The starting design was a 120-residue nanobody, modelled against a thioredoxin-like fold domain-containing protein from Sharpea with all three CDRs resting on a patch of loops and helices.

Target sequence: MKKITWFYMNGCPYCRNGEKAFDEILKEHPEYKAIPISKVDERKEVAFANAHDYYYVPTLYLDEEKAYECSPQDHFDDIKQHFEEVLKKAFE

Starting nanobody: QVQLVESGGGVVQPGRSLRLSCAASGFIDSIYSMGWYRQAPGKQRELVASIRSYIRSTNYADSVKGRFTISRDNSKNTMYLQMNSLKPEDTAVYYCATEAFGDDSLELYWGQGTQVTVSS

The predicted pose of the binder on its target:
Amino acid sequence: MKKITWFYMNGCPYCRNGEKAFDEILKEHPEYKAIPISKVDERKEVAFANAHDYYYVPTLYLDEEKAYECSPQDHFDDIKQHFEEVLKKAFE
Amino acid sequence: QVQLVESGGGVVQPGRSLRLSCAASGFIDSIYSMGWYRQAPGKQRELVASIRSYIRSTNYADSVKGRFTISRDNSKNTMYLQMNSLKPEDTAVYYCATEAFGDDSLELYWGQGTQVTVSS
């Protein structure tokens, strides 16, 4: 399994949608609980976040490669679809 | 309630430099990003550069990459745009802008604008 690194920021509505989407996906795919996931609060882990090339949150990395970066135009369904694609790839 | 104060505009010859400043005040705790937009006569306002509030991530318009640099002083809630190798096509009113979290989306706040004129 690949490791997911998940950058987020408290107060971000897109990040709240990411959390909700993640919870829904785990209910649909309980096997994804085995995926190693590191959630990173960019305000607390500033040096670690700055070592990664992303602009928007939520952003998901598969190992060392950016797999999804949220767009300001992404709605809940967009965020969920991308989260699910990344989780599927990590589980494979 | 976010107030933005721009400075640093002016008239310069092609090839010269200018540095724009934008200071933010008010509800600054919810600021997600700050940036510069520009609007030339008869054209739509376009993004020039933006920078995140907590991380160093930046975005640039293709037309300014390598010439303009956005930076931020976290202690002063002030951002800067260093504009090098200025060209006549950079002539525009430059607006400071900030994105801040609303309840369900990012909200955009604007400054009053500062004129930059590059003339031969």
């Amino acid at each position: 399994m690949k490791k997911i690194t998940w950058f987020y920021m408290n107060g971000c509505p897109y990040c709240r949608n990411g959390e909700k989407a993640f919870d829904e996906i785990l209910k649909e795919h309980p096997e994804y609980k085995a995926i190693p996931i590191s959630k990173v609060d960019e305000r607390k882990e500033v040096a670690f976040a700055n070592a990664h090339d992303y602009y928007y949150v939520p952003t998901l990395y598969l190992d060392e490669e950016k797999a999804y970066e949220c767009s300001p135009q992404d709605h809940f369904d967009d965020i969920k679809q991308h989260f699910e694609e990344v989780l599927k790839k990590a589980f494979e | 309630q976010v107030q933005l104060v721009e400075s640093g505009g002016g008239v310069v010859q092609p090839g010269r430099s200018l540095r724009l400043s934008c200071a933010a005040s008010g509800f600054i705790d919810s600021i997600y990003s700050m940036g510069w937009y520009r609007q030339a006569p008869g054209k739509q306002r376009e993004l020039v550069a933006s920078i995140r509030s907590y991380i160093r991530s930046t975005n640039y318009a293709d037309s300014v990459k390598g010439r303009f640099t956005i930076s931020r002083d976290n202690s002063k809630n002030t951002m800067y745009l260093q504009m090098n190798s200025l060209k006549p096509e950079d002539t525009a009113v430059y607006y400071c802008a900030t994105e801040a979290f609303g309840d369900d989306s990012l909200e955009l706040y604007w400054g009053q604008g500062t004129q930059v004129t590059v003339s031969s």

All structures and outcomes here are predictions from a model, and none has been checked at the bench. Residues are numbered sequentially along each chain, without an antibody numbering scheme.

In CDR1, Tyr32 lay against the target's Met9 and Tyr56. CDR2 gathered Ser50, Arg52, Ser57 and Asn59 around target Tyr55, with Arg52 also forming a salt bridge to target Glu42. From CDR3, Phe101 covered the target's Met9, Gly11, Cys12 and Pro13, while Leu106 met target Tyr14.

The first trial, I55T in CDR2, scored far below the starting design. The isoleucine had packed against target Glu42 and Tyr54, but with threonine the nanobody could not be placed reliably. A smaller, more polar side chain probably gave up useful nonpolar surface. The start remained the current lead.

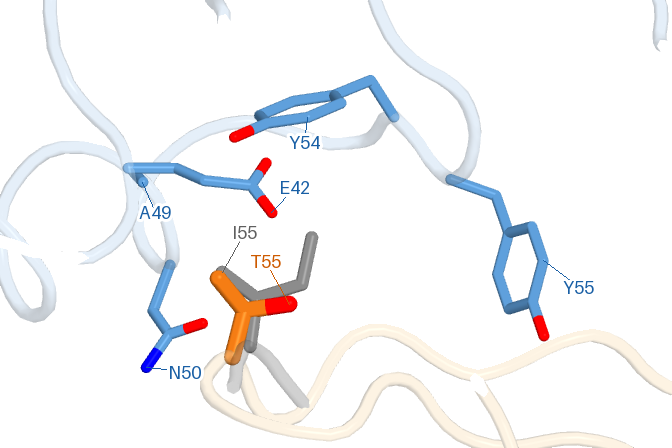
I55T, with the old side chain in gray, the new one in orange, and target Glu42, Ala49, Asn50, Tyr54 and Tyr55 in blue. In every panel, a dashed line is a polar contact in that particular model; the description keeps to bonds found in a majority of the models.

Next door, R56S left the prediction about level. The backbone hydrogen bond to target Asn50 survived, and serine replaced arginine's packing on that residue with further hydrogen bonding. Binder Asp29 also gained a backbone hydrogen bond to target Arg43. The long, charged side chain seemed dispensable, but the mutation was not kept.

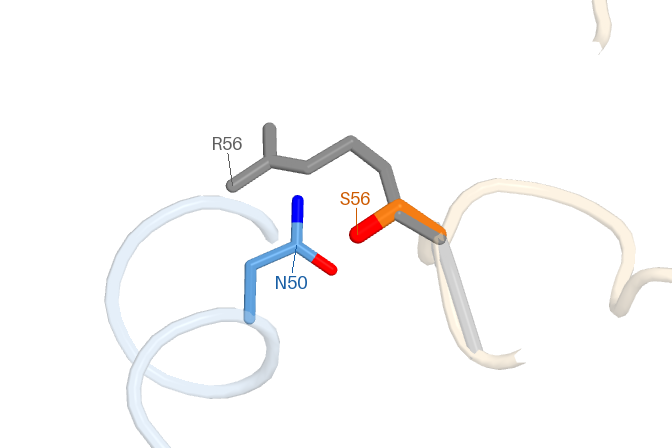
R56S beside target Asn50.

Pairing S33R in CDR1 with S105G in CDR3 was expected to hurt. Binder Ser33 had only grazed target Tyr55, as Ser105 had target Pro13 and Tyr14, and the variant gave no dependable pose. Crowding by arginine or extra loop flexibility from glycine could have been responsible, but the trial could not separate them.

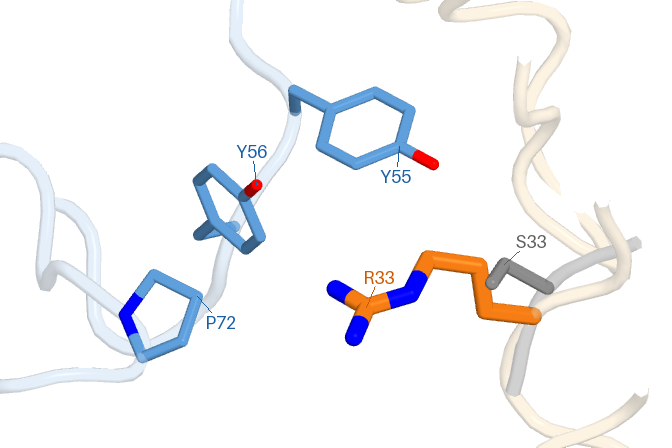
S33R with target Tyr55, Tyr56 and Pro72.

D103Y, in CDR3, made no appreciable difference. Aspartate and tyrosine both hydrogen-bonded to target Arg16 through their own backbone, which may explain why trading a charge for an aromatic ring mattered so little.

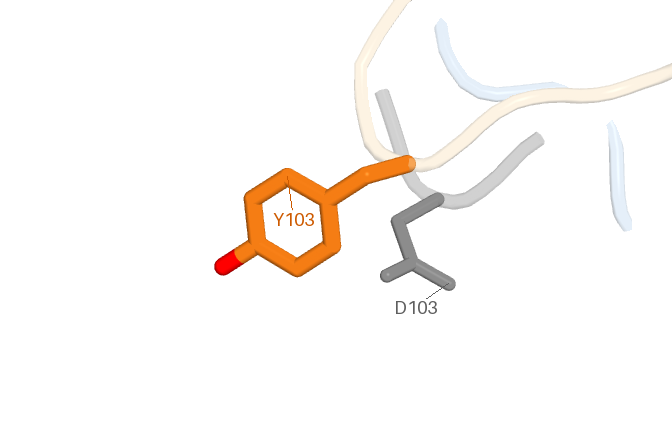
D103Y, with no target residue close enough to draw.

With I55L in CDR2, the modelled interface improved. Leucine kept the contact with target Tyr54 and leaned on Asn50 in place of Glu42, while binder Leu106 picked up target Tyr56. Leucine is as large and hydrophobic as isoleucine but branches farther from the backbone, so shape was the likely advantage. This variant became the current lead.

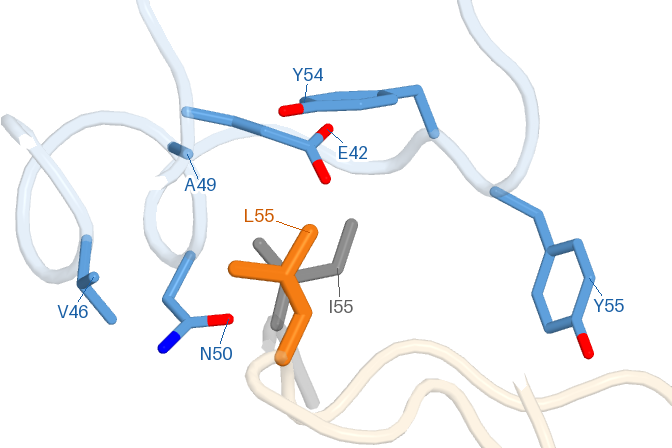
I55L among target Glu42, Val46, Ala49, Asn50, Tyr54 and Tyr55.

T58M in CDR2 and D104L in CDR3 together finished about even with the current lead. Binder position 58 skimmed target Tyr55 before and after, and position 104 went from brushing target Pro13 and Tyr14 to brushing only Pro13. Neither hydrophobic replacement found much to pack against, and neither was retained.

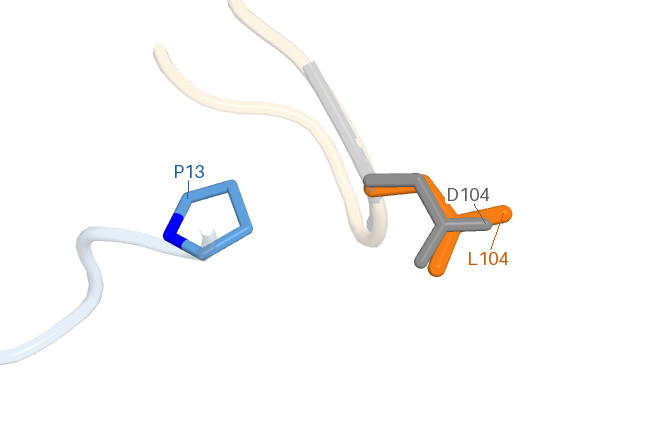
D104L next to target Pro13.

The prediction hardly moved for D103E. Glutamate kept the negative charge on a longer side chain, and this CDR3 position's backbone hydrogen bond to target Arg16 persisted.

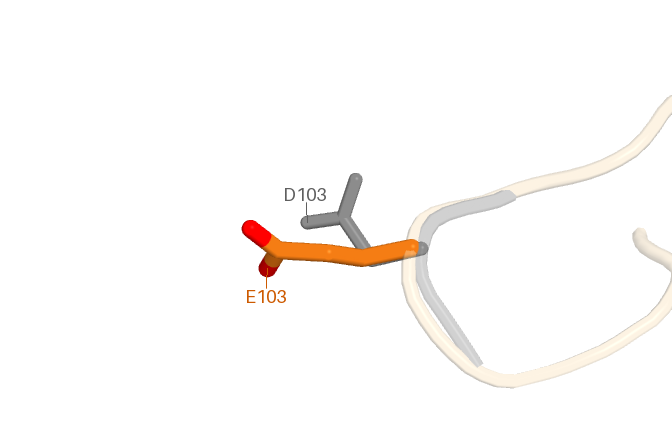
D103E, with no target residue within drawing range.

The CDR2 pair S57M and N59W came out behind in the prediction. Methionine packed against target Tyr54 and Tyr55 but lacked serine's hydrogen bond to the Tyr54 backbone. Tryptophan found no stable contact, whereas asparagine had rested on target Tyr55. Binder Leu55 also shifted from target Tyr54 to Glu42 and Val46. The added bulk may have displaced the loop, though neither mutation could be blamed alone.

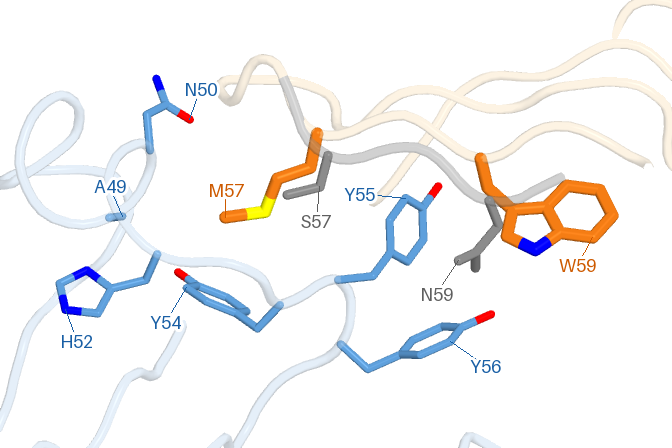
S57M and N59W with target Ala49, Asn50, His52, Tyr54, Tyr55 and Tyr56.

Combining Y32F in CDR1 with S57A in CDR2 was predicted to boost binding. Each removed a hydroxyl and a hydrogen bond to the target backbone, which in the current lead ran from binder Tyr32 to Tyr55 and from binder Ser57 to Tyr54. Phenylalanine stayed on target Met9 and Tyr56 and added packing on Tyr55, which alanine also touched. Nonpolar contact may have suited this aromatic stretch, since buried polar groups pay a price for shedding water. Both mutations were carried forward alongside I55L.

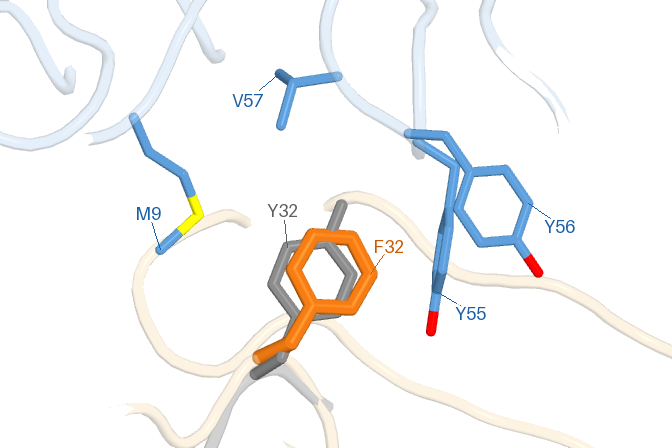
Y32F with target Met9, Tyr55, Tyr56 and Val57.

The modelled interface deteriorated sharply with I51W in CDR2. Isoleucine had made only glancing contact with target Tyr55, and tryptophan made no consistent contact at all. Yet binder Ser50, Ala57 and Asn59 all lost their hold on that tyrosine. This position usually faces into the nanobody's own fold, so a large ring plausibly distorted the loop from behind.

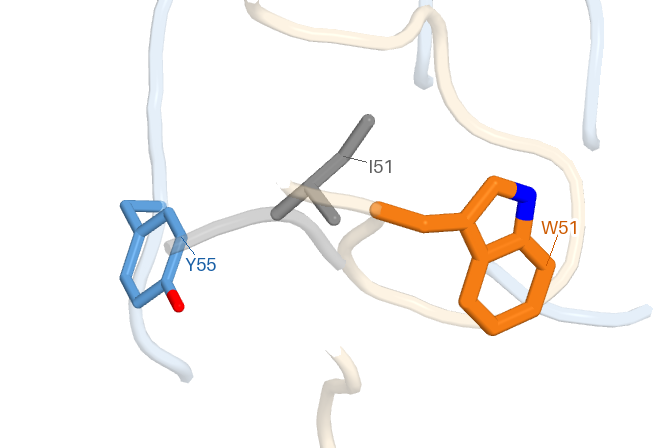
I51W near target Tyr55.

F32Y, which restored the CDR1 hydroxyl, scored below the current lead. Tyrosine kept the contacts with target Met9 and Tyr56 and hydrogen-bonded to the backbone of Tyr55 and Val57, but no longer packed on Tyr55. Binder Phe101 also lost contact with target Tyr14. Because Ala57 stayed in place, this trial isolated a preference for phenylalanine despite tyrosine's extra hydrogen bonding.

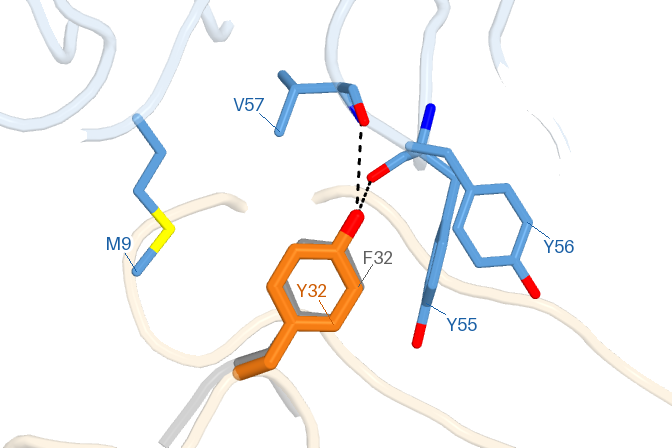
F32Y with target Met9, Tyr55, Tyr56 and Val57.

D103N was essentially neutral in the prediction. Removing the charge left the backbone hydrogen bond to target Arg16 intact, as tyrosine and glutamate had, suggesting that this CDR3 side chain contributed little.

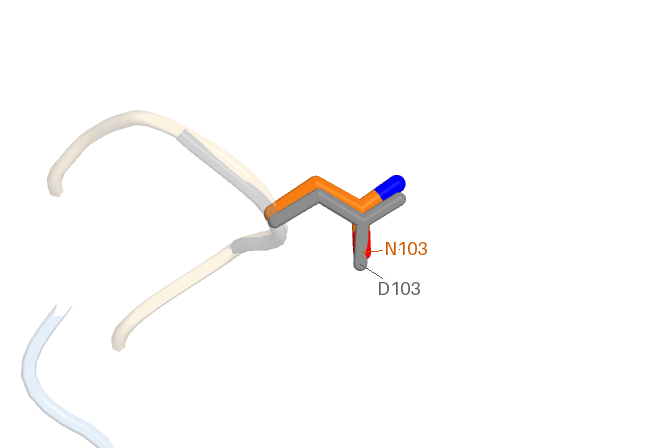
D103N, with no target residue near enough to show.

Together, L55V and R56N in CDR2 were predicted to diminish binding. Valine touched target Glu42 instead of Asn50 and Tyr54, while asparagine preserved arginine's packing and backbone hydrogen bond with Asn50. Elsewhere, binder Asp29 gained a backbone hydrogen bond to target Arg43, and binder Phe101 lost target Tyr14. Valine's shorter reach would fit the earlier results at position 55, but a cost from R56N could not be excluded.

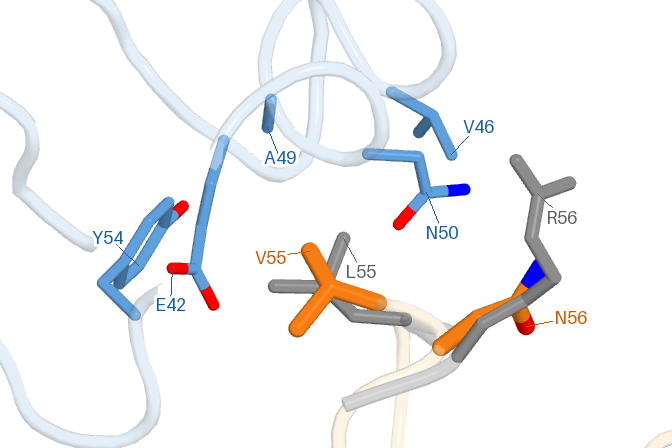
L55V and R56N with target Glu42, Val46, Ala49, Asn50 and Tyr54.

F32A in CDR1 with T58Y in CDR2 came out far behind. Phenylalanine had lain against target Met9, Tyr55 and Tyr56, whereas threonine had scarcely reached Tyr55. Losing the ring at position 32 was the likelier cause, but with paired mutations and no trustworthy pose to inspect, that remained an inference.

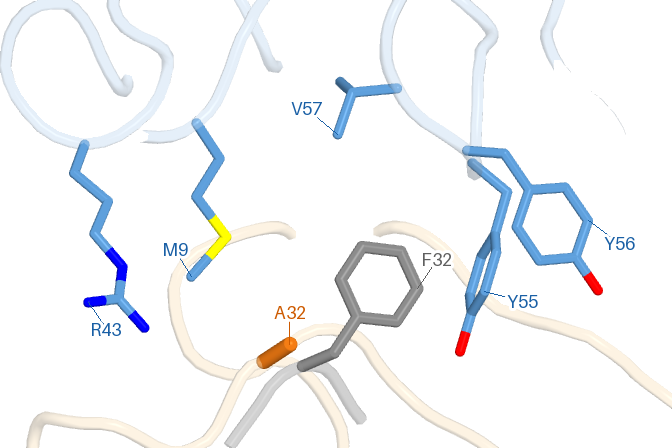
F32A with target Met9, Arg43, Tyr55, Tyr56 and Val57.

L106V, in CDR3, scored above the current lead. Leucine had by then been making a backbone hydrogen bond to target Tyr14 and packing on Tyr56 and Pro72, whereas valine simply packed on Tyr14. Binder Phe32 also lost target Met9, and binder Phe101 lost target Tyr14. These changes were mostly losses and did not explain the gain. The mutation joined the current lead.

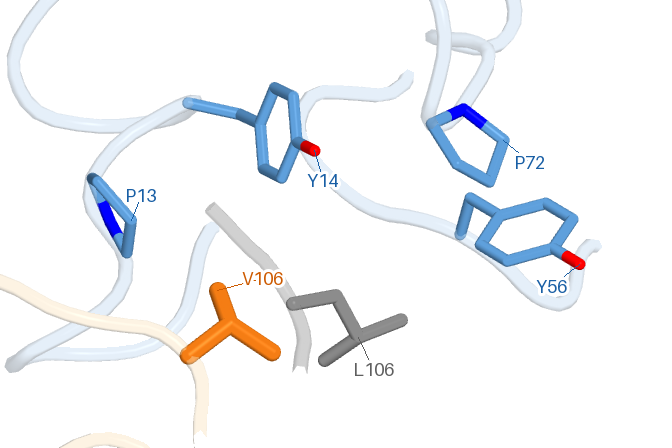
L106V with target Pro13, Tyr14, Tyr56 and Pro72.

In CDR1, S30W produced roughly a tie. Serine had been at the fringe of target Met9 and Arg43, while tryptophan spread across Met9, Asn10, Gly11 and Arg43, and binder Leu55 gained target Val46. The broader footprint brought no predicted benefit, so serine stayed.

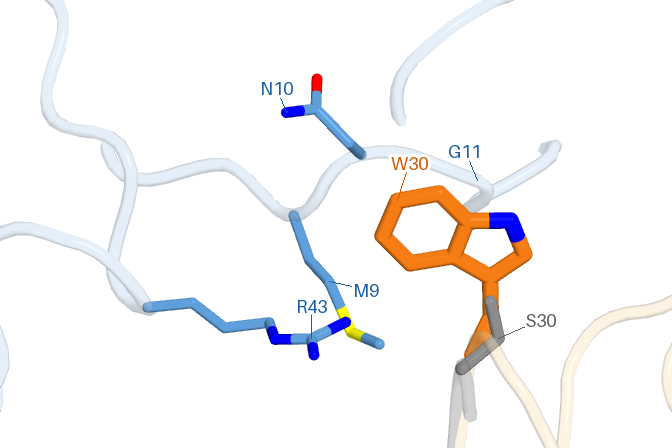
S30W with target Met9, Asn10, Gly11 and Arg43.

Reverting the CDR2 alanine with A57S was expected neither to help nor to hurt. Serine regained its hydrogen bond to the backbone of target Tyr54 and, like alanine, rested on Tyr55. This supported Y32F as the useful half of the earlier pair. Alanine was kept.

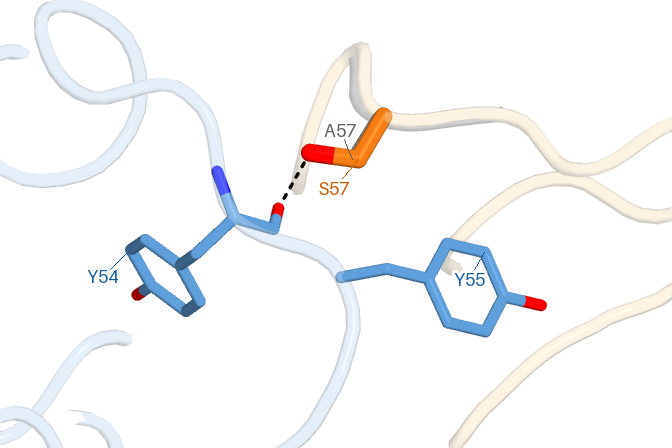
A57S beside target Tyr54 and Tyr55.

The best design overall carried Y32F, I55L, S57A and L106V. It scored far above the start, although its interface was predicted with only moderate confidence.

Final nanobody: QVQLVESGGGVVQPGRSLRLSCAASGFIDSIFSMGWYRQAPGKQRELVASIRSYLRATNYADSVKGRFTISRDNSKNTMYLQMNSLKPEDTAVYYCATEAFGDDSVELYWGQGTQVTVSS

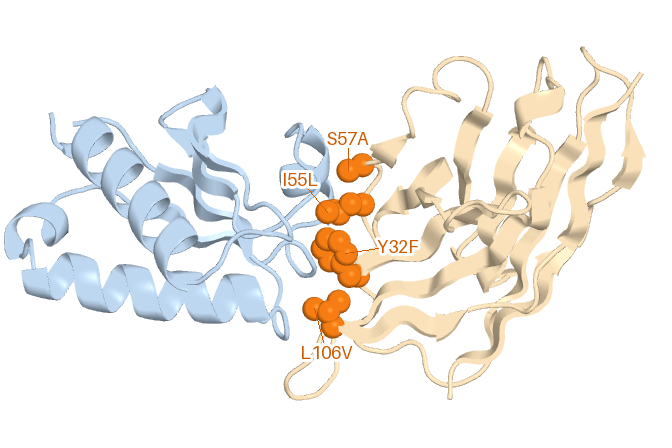
The whole final complex, with the target in pale blue, the binder in pale orange and the side chains that differ from the start as orange spheres.

For this target, the predictions favored a binder built around the target's Tyr54, Tyr55 and Tyr56 loop. On the nanobody, that meant phenylalanine over tyrosine at 32, leucine at 55 to reach target Asn50 and Tyr54, and a small residue, alanine or serine, at 57. Valine was preferred to leucine at 106, against target Tyr14. Binder Ser50, Arg52 and Asn59 held target Tyr55, Arg52 also paired with target Glu42, and Phe101 covered the patch around target Cys12, though none of these was varied alone.

Binder position 103 tolerated every side chain tried, and 56 accepted serine, probably because both bonded through their backbone. The changes to avoid were threonine at 55 and tryptophan at 51 and, less certainly because they came in pairs, alanine at 32, valine at 55, bulk at 57 and 59, and S33R with S105G. Well-fitting nonpolar side chains appeared to count for more in these predictions than extra hydrogen bonds or a larger footprint.